Designing a minibinder for the acylphosphatase of Rhizobium etli

How does a small helical protein grip a site where glycine-rich loops adjoin a helix bearing both charged and greasy side chains? The loops expose polar backbone, and any polar group a binder buries must be compensated for the water it loses.

The target is this acylphosphatase: MSDHNEAVRVRISGRVQGVGFRMWTRDEALRLGVTGWVRNEADGSVSALIAGADSAISAMIERLRRGPAGASVSGVETEVAQLENMPRDFRITG

The starting binder has 93 residues: SDYYYYLFNYYGDYFFYFYYYYEERGELESRFSPEDVAAMERLFEEKRDGLDPREMSPEELEAFLRELVELLDRALKELGFDSPEAFAAFARQ

Computed backbone of the complex, before any changes:
């Protein structure tokens, strides 16, 4: 069942570390049917890769702009990504 | 990364995930004592609006972590979980 799906690299800025952001992100990704990964970055931001159907990716980005109640998201930067191998799950990688 | 940074992110992540789980279900007050709910709400607001751990003194950071860890540990044990990871695995079902 291989499809042409898009992938987006995302960088989330704000007070987004130590507030359960990555675990919330994984739960939202599973609920929306997207795959990929999420990680903390050394500069305090969170990075993610999200892959799936266009509508699921759009919905996921909108959720990330709000974040969980304990986070304060100040920005979300997105970039289209090309993947040779589509991820099969959603993982927290760092 | 220094040890306090690791603890701050680890325990903060699990506390907030735990708090979201019960708050979103409207179950905080039915599951926990009024004193514990008040403490959870204080920690949530302080962390949400609080300073970057890089800007806290070691004493402030240690005091914050001690309160957070003690509250989370008490709450998880009362619910029957041996660890934050055990709770997270349960919550994902």
């Amino acid at each position: 069942m291989s499809d042409h799906n898009e992938a987006v690299r995302v960088r989330i800025s704000g007070r987004v570390q130590g507030v359960g952001f990555r675990m919330w992100t994984r739960d939202e990704a599973l609920r929306l049917g997207v795959t990929g990964w999420v990680r903390n970055e050394a500069d305090g931001s969170v990075s993610a890769l999200i892959a799936g159907a266009d509508s699921a990716i759009s919905a996921m980005i909108e959720r990330l702009r709000r974040g969980p109640a304990g986070a304060s998201v100040s920005g979300v930067e997105t970039e289209v990504a090309q993947l040779e191998n589509m991820p099969r799950d959603f993982r927290i990688t760092g | 990364s220094d040890y306090y940074y690791y603890l701050f992110n680890y325990y903060g992540d699990y506390f907030f995930y735990f708090y979201y789980y019960y708050e979103e279900r409207g179950e905080l007050e039915s599951r926990f004592s009024p004193e514990d709910v008040a403490a959870m709400e204080r920690l949530f607001e302080e962390k949400r609006d609080g300073l970057d751990p890089r800007e806290m003194s070691p004493e402030e950071l240690e005091a914050f972590l001690r309160e957070l860890v003690e509250l989370l540990d008490r709450a998880l044990k009362e619910l029957g979980f041996d660890s934050p990871e055990a709770f997270a695995a349960f919550a994902r079902q």

Every structure here is computed, and every effect on binding comes from a calculated interface score rather than an experiment.

Step 1. Problem: What happens with leucine in place of Asn9, in the binder's first helix? Solution: Predicted binding is about the same, so the starting design remains the current lead. Asparagine rests against the target's Gly18, while leucine reaches Gln17 as well, without evident benefit.

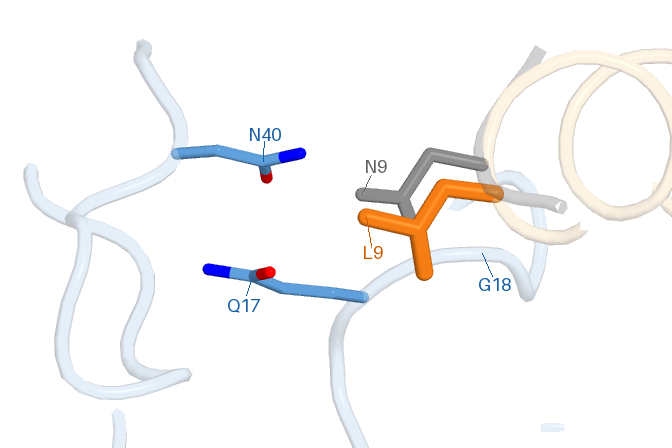
Leucine in place of Asn9 near target Gln17, Gly18 and Asn40, with the old side chain gray, the new one orange and target residues blue. Dashes in these pictures mark polar contacts in a single prediction; the description keeps to bonds found in a majority of the models.

Step 2. Problem: How does tyrosine in place of Ala88, in binder helix 5, fare? Solution: It is predicted to bind more tightly and becomes the current lead. Alanine has no lasting contact, whereas the long ring reaches the target's Met23, plausibly covering greasy surface. Elsewhere, binder Asn9 gains hydrogen bonds to target Gln17 and the Gly18 backbone, while binder Arg92 stops leaning on target Arg26.

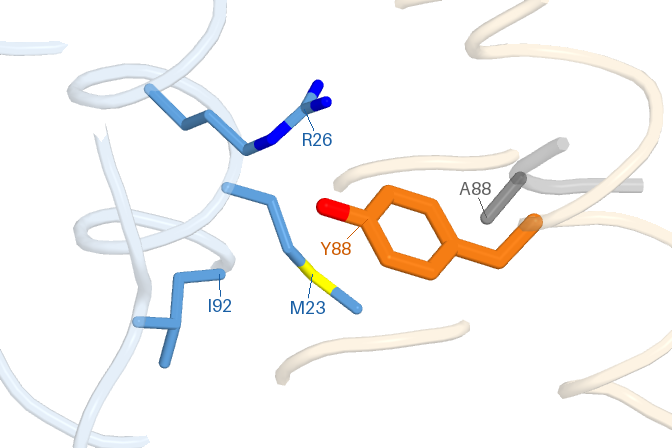
Tyrosine in place of Ala88, with target Met23, Arg26 and Ile92.

Step 3. Problem: What about lysine in place of Arg48, in binder helix 3? Solution: The score is essentially unchanged, and arginine stays. Both residues are positive, and both hydrogen-bond to the target's Arg15 through their own backbone. Binder Asn9 loses its bond to target Gly18 at no apparent cost.

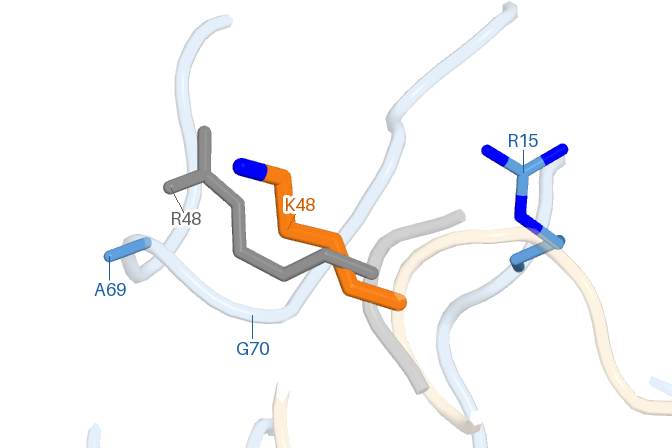
Lysine in place of Arg48, with target Arg15, Ala69 and Gly70.

Step 4. Problem: What follows from phenylalanine in place of Lys47, in binder helix 3, with leucine in place of Asp73, in helix 4? Solution: The pair is superior by the score, and both are carried forward. Position 47 keeps its backbone bond to target Arg15 and trades a hydrogen bond to the Gly18 backbone for hydrophobic contact with Val19. Another backbone bond to Arg15 shifts from binder Arg48 to Leu51. Neither residue at 73 steadily touches the target. The ring offers the more visible explanation, but the two replacements are not tested separately.

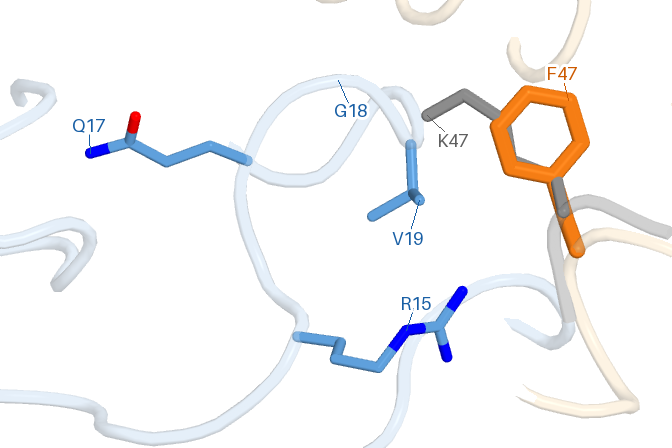
Phenylalanine in place of Lys47, with target Arg15, Gln17, Gly18 and Val19.

Step 5. Problem: How does the binder respond to arginine in place of Phe16, in helix 1, and tyrosine in place of Phe44, in helix 3? Solution: It is predicted to bind far more weakly, and both are dropped. In the current lead, Phe16 covers target Val19 and Gly70, and Phe44 covers Ala69. The variant cannot be placed reliably on the target. A charge or hydroxyl may be costly against this nonpolar patch, though either replacement could be responsible.

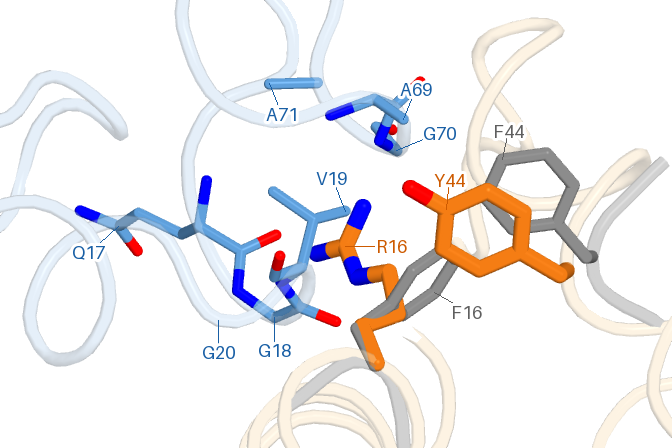
Arginine in place of Phe16 and tyrosine in place of Phe44, laid onto the earlier pose near target Val19, Ala69 and Gly70.

Step 6. Problem: What does tyrosine in place of Asp13, in binder helix 1, do? Solution: The result is far inferior by the score, so aspartate stays. Asp13 hydrogen-bonds to the backbone of target Gly18, Val19 and Gly20, lies against Met23 and forms a salt bridge with Arg22. With tyrosine, no dependable binding arrangement emerges. A compact carboxylate suits a loop of backbone amides beside an arginine, and a bulky neutral ring presumably cannot substitute.

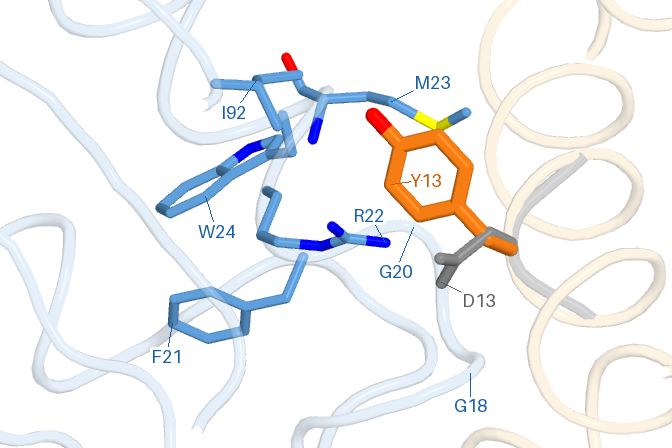
Tyrosine in place of Asp13, laid onto the earlier pose near target Gly18, Gly20, Arg22 and Met23.

Step 7. Problem: And aspartate in place of the binder's Arg48? Solution: This variant is predicted to bind more weakly and is set aside. Arginine now only grazes target Ala69, and aspartate only grazes Arg15, so contacts explain little. Since lysine was tolerated, positive charge or a longer, helix-friendly side chain may matter.

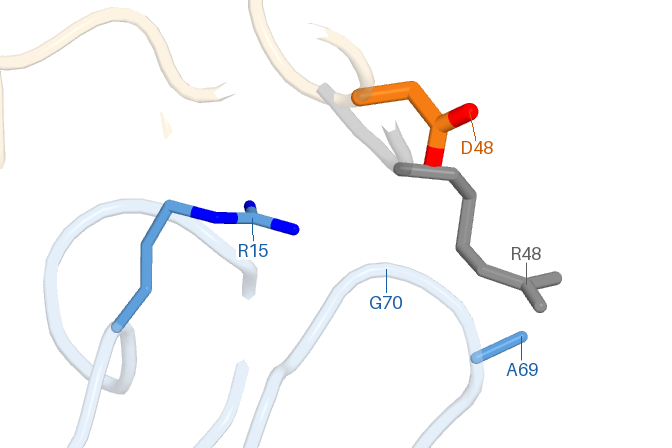
Aspartate in place of Arg48, with target Arg15, Ala69 and Gly70.

Step 8. Problem: What comes of aspartate in place of Phe44 with threonine in place of Phe47, both in binder helix 3? Solution: By the score the pair is far inferior, and neither is kept. Position 44 lets go of target Ala69, and 47 loses Val19 while retaining its backbone bond to Arg15. Binder Asn9 and Phe16 also lose packing. New contacts, binder Tyr20 with target Gly70 and binder Tyr88 with target Asp27, do not compensate. Lost hydrophobic cover is a likely cause, though the blame cannot be divided.

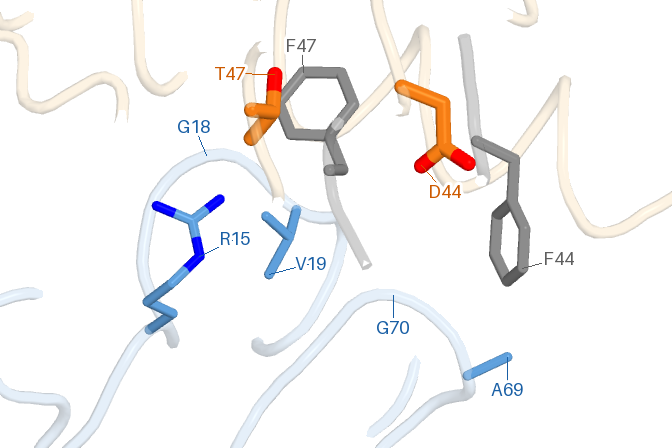
Aspartate in place of Phe44 and threonine in place of Phe47, with target Arg15, Val19 and Ala69.

Step 9. Problem: How does valine in place of Tyr17, in binder helix 1, compare? Solution: It is predicted to bind much more weakly and is discarded. Tyrosine lies across target Met23 and Asp27 and hydrogen-bonds to the latter. Valine keeps only Met23, and binder Phe47 loses its backbone bond to target Arg15. This position seems to need reach and a polar tip.

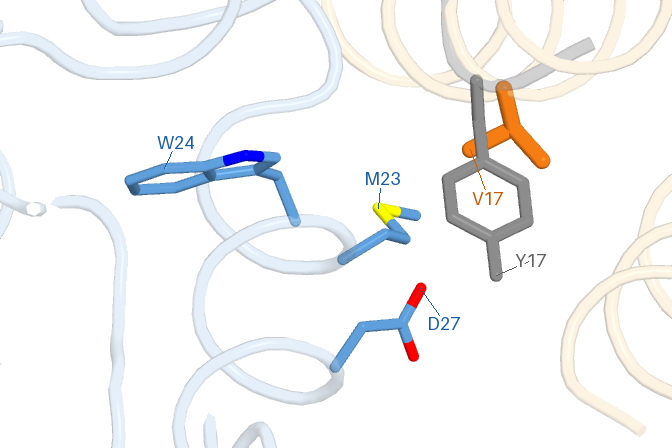
Valine in place of Tyr17, with target Met23, Trp24 and Asp27.

Step 10. Problem: What of valine in place of Tyr14, one turn earlier in that helix? Solution: The variant is far inferior by the score, and tyrosine remains. Tyr14 rests on target Met23, and with valine the binder's placement becomes uncertain. One lost contact hardly explains so much; the ring may also support the binder's fold.

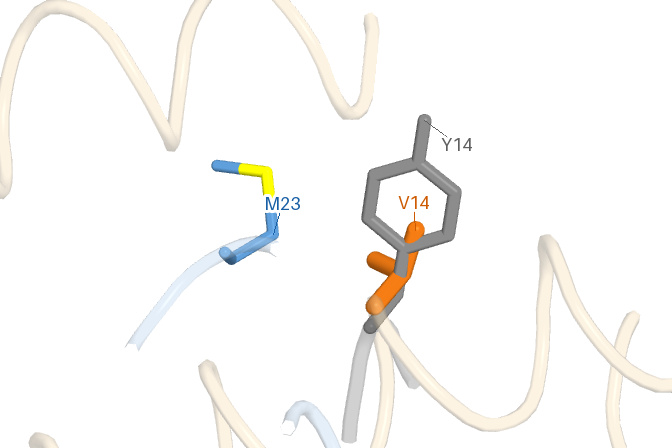
Valine in place of Tyr14, with target Met23.

Step 11. Problem: What does leucine in place of the binder's Asn9 do in the current lead? Solution: This time it is predicted to bind more tightly, and it is adopted. Asparagine here touches target Gln17 and Gly18 without hydrogen bonds. Leucine touches just Gln17, and binder Leu51 loses its backbone bond to target Arg15. The contacts do not account for the gain, but comparison with step 1 shows that a replacement's value can depend on its background.

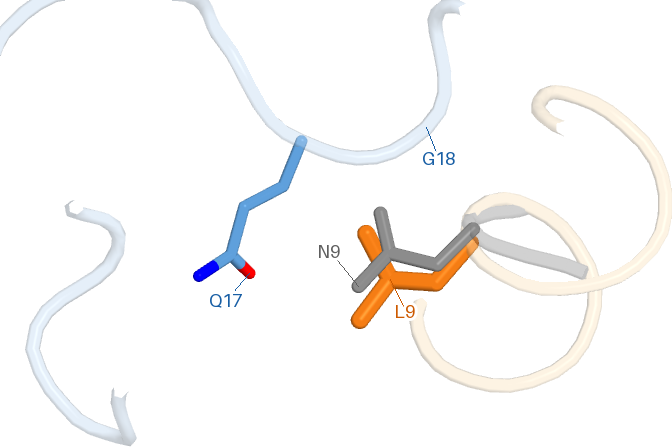
Leucine in place of Asn9, with target Gln17 and Gly18.

Step 12. Problem: What is the effect of glutamate in place of Leu51, in the binder loop after helix 3? Solution: Superior by the score, this becomes the current lead. Both residues merely brush target Arg15, but neighboring binder Gly50 gains a backbone hydrogen bond to it. The loop may settle differently, or its added negative charge may complement the arginine, although no salt bridge appears.

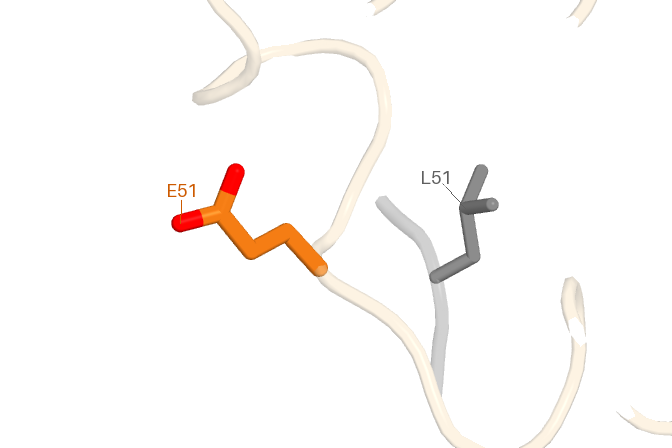
Glutamate in place of Leu51, with no target residue close enough to be drawn.

Step 13. Problem: What results from aspartate in place of the binder's Leu9 with valine in place of its Tyr88? Solution: The design is predicted to bind far more weakly, and neither replacement survives. Aspartate exchanges packing on target Gln17 for a salt bridge to Arg22 and hydrogen bonds to Asn40 and the Gly18 backbone. Valine still touches Met23. Binder Tyr5 and Arg54 also gain hydrogen bonds, so more polar contacts need not mean a better design. Burying a second carboxylate near binder Asp13 may be costly, as may losing the ring.

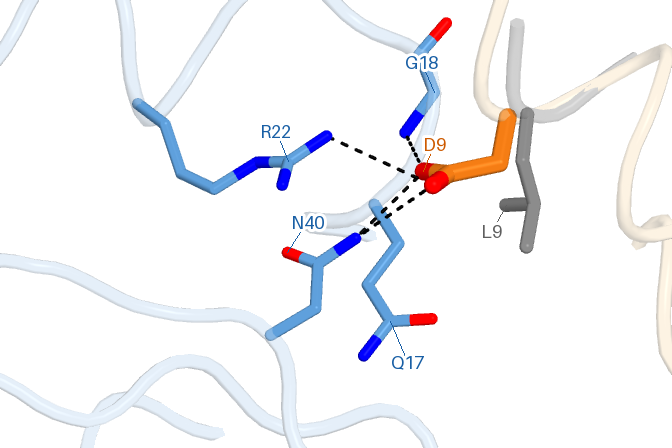
Aspartate in place of Leu9, with target Gln17, Gly18, Arg22 and Asn40.

Step 14. Problem: How does proline in place of Arg92, at the end of binder helix 5, turn out? Solution: It is inferior by the score, so arginine is retained. Arg92 sits near the like charge of target Arg26. Proline removes that repulsion but only skims Arg26, Asp27 and Leu30, and it may disturb the helix end.

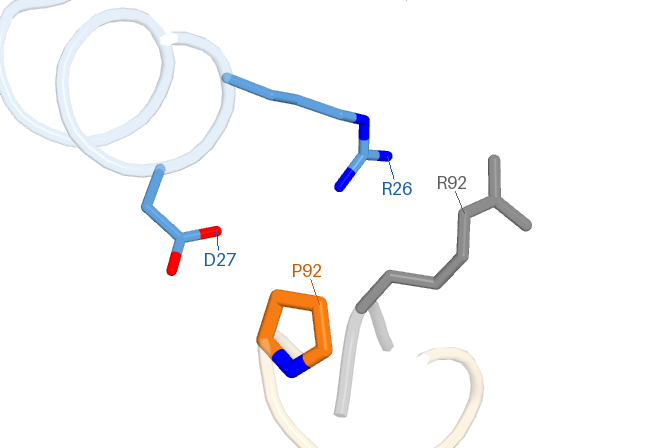
Proline in place of Arg92, with target Arg26 and Asp27.

Step 15. Problem: What about asparagine in place of the binder's Tyr88? Solution: It is predicted to bind more weakly and is not kept. Asparagine gives up target Met23 and hydrogen-bonds to Arg26, as binder Tyr17 now does too, while binder Asp52 loses contact with target Arg15. Together with step 2, this suggests that covering the methionine is worth more than those polar bonds.

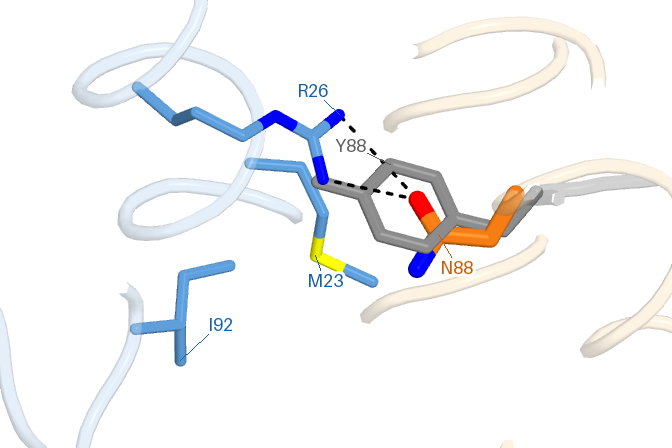
Asparagine in place of Tyr88, with target Met23, Arg26 and Ile92.

Step 16. Problem: Where do asparagine in place of the binder's Tyr17 and serine in place of its Glu51 leave the design? Solution: It is far inferior by the score, and the current lead stands. The binder sits differently on the target: position 17 leaves Met23 and Asp27 to hydrogen-bond with Arg22, and 51 brushes Arg26 instead of Arg15. Step 9 makes the missing tyrosine a suspect, but serine may contribute.

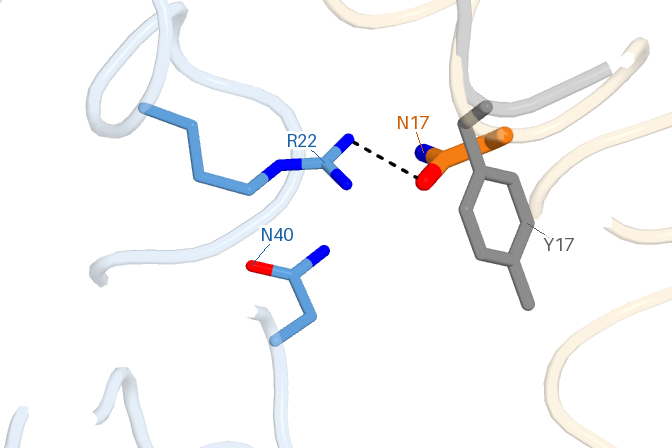
Asparagine in place of Tyr17, with the old binder laid onto the new pose near target Arg22 and Asn40.

Step 17. Problem: What happens with tyrosine in place of Phe47 and tryptophan in place of Arg48, in binder helix 3? Solution: The pair is predicted to bind more weakly and is left behind. Tyrosine preserves phenylalanine's contacts with target Arg15 and Val19. Arginine only grazes Arg15 and Ala69, whereas tryptophan spreads over Gly70, Ala71 and Ser72. These contacts do not explain the decline; the lost positive charge or a poorly accommodated hydroxyl might.

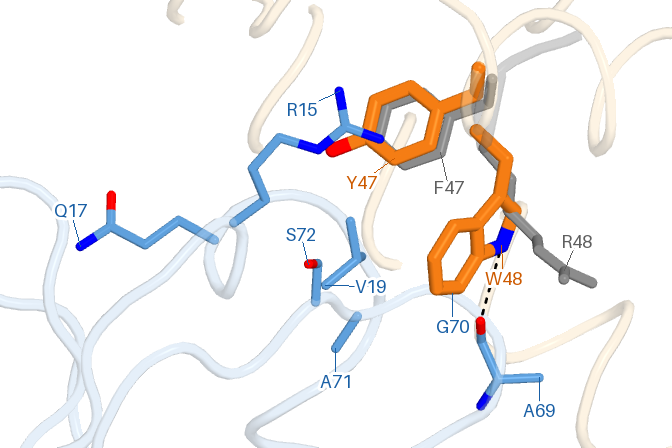
Tyrosine in place of Phe47 and tryptophan in place of Arg48, with target Arg15, Val19, Gly70, Ala71 and Ser72.

The best design is the lead from step 12, carrying Leu9, Phe47, Glu51, Leu73 and Tyr88. It is far superior to the start by the score, and its interface is modelled with confidence.

Its sequence is: SDYYYYLFLYYGDYFFYFYYYYEERGELESRFSPEDVAAMERLFEEFRDGEDPREMSPEELEAFLRELVELLLRALKELGFDSPEAFYAFARQ

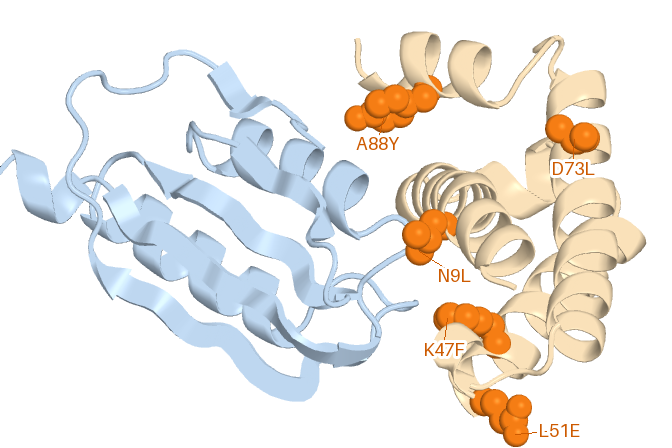
The whole final complex, target pale blue and binder pale orange, with side chains that differ from the start as orange spheres.

So what does this target want? The predictions favor a compact carboxylate at binder position 13, meeting the backbone of target Gly18 to Gly20 and the charge of Arg22. They favor tyrosines at binder positions 14, 17 and 88 around target Met23, with Tyr17 also bonding to Asp27. Phenylalanines at binder positions 16, 44 and 47 cover target Val19, Ala69 and Gly70, though the evidence for them comes from paired replacements. At the binder's rim, the preferences are leucine at 9 in the later background, arginine or lysine at 48, and glutamate at 51, beside backbone that bonds to target Arg15. The predictions argue against shrinking the aromatic side chains, trading hydrophobic cover for extra polar bonds, and placing a bulky ring at 13, aspartate at 48 or proline at 92.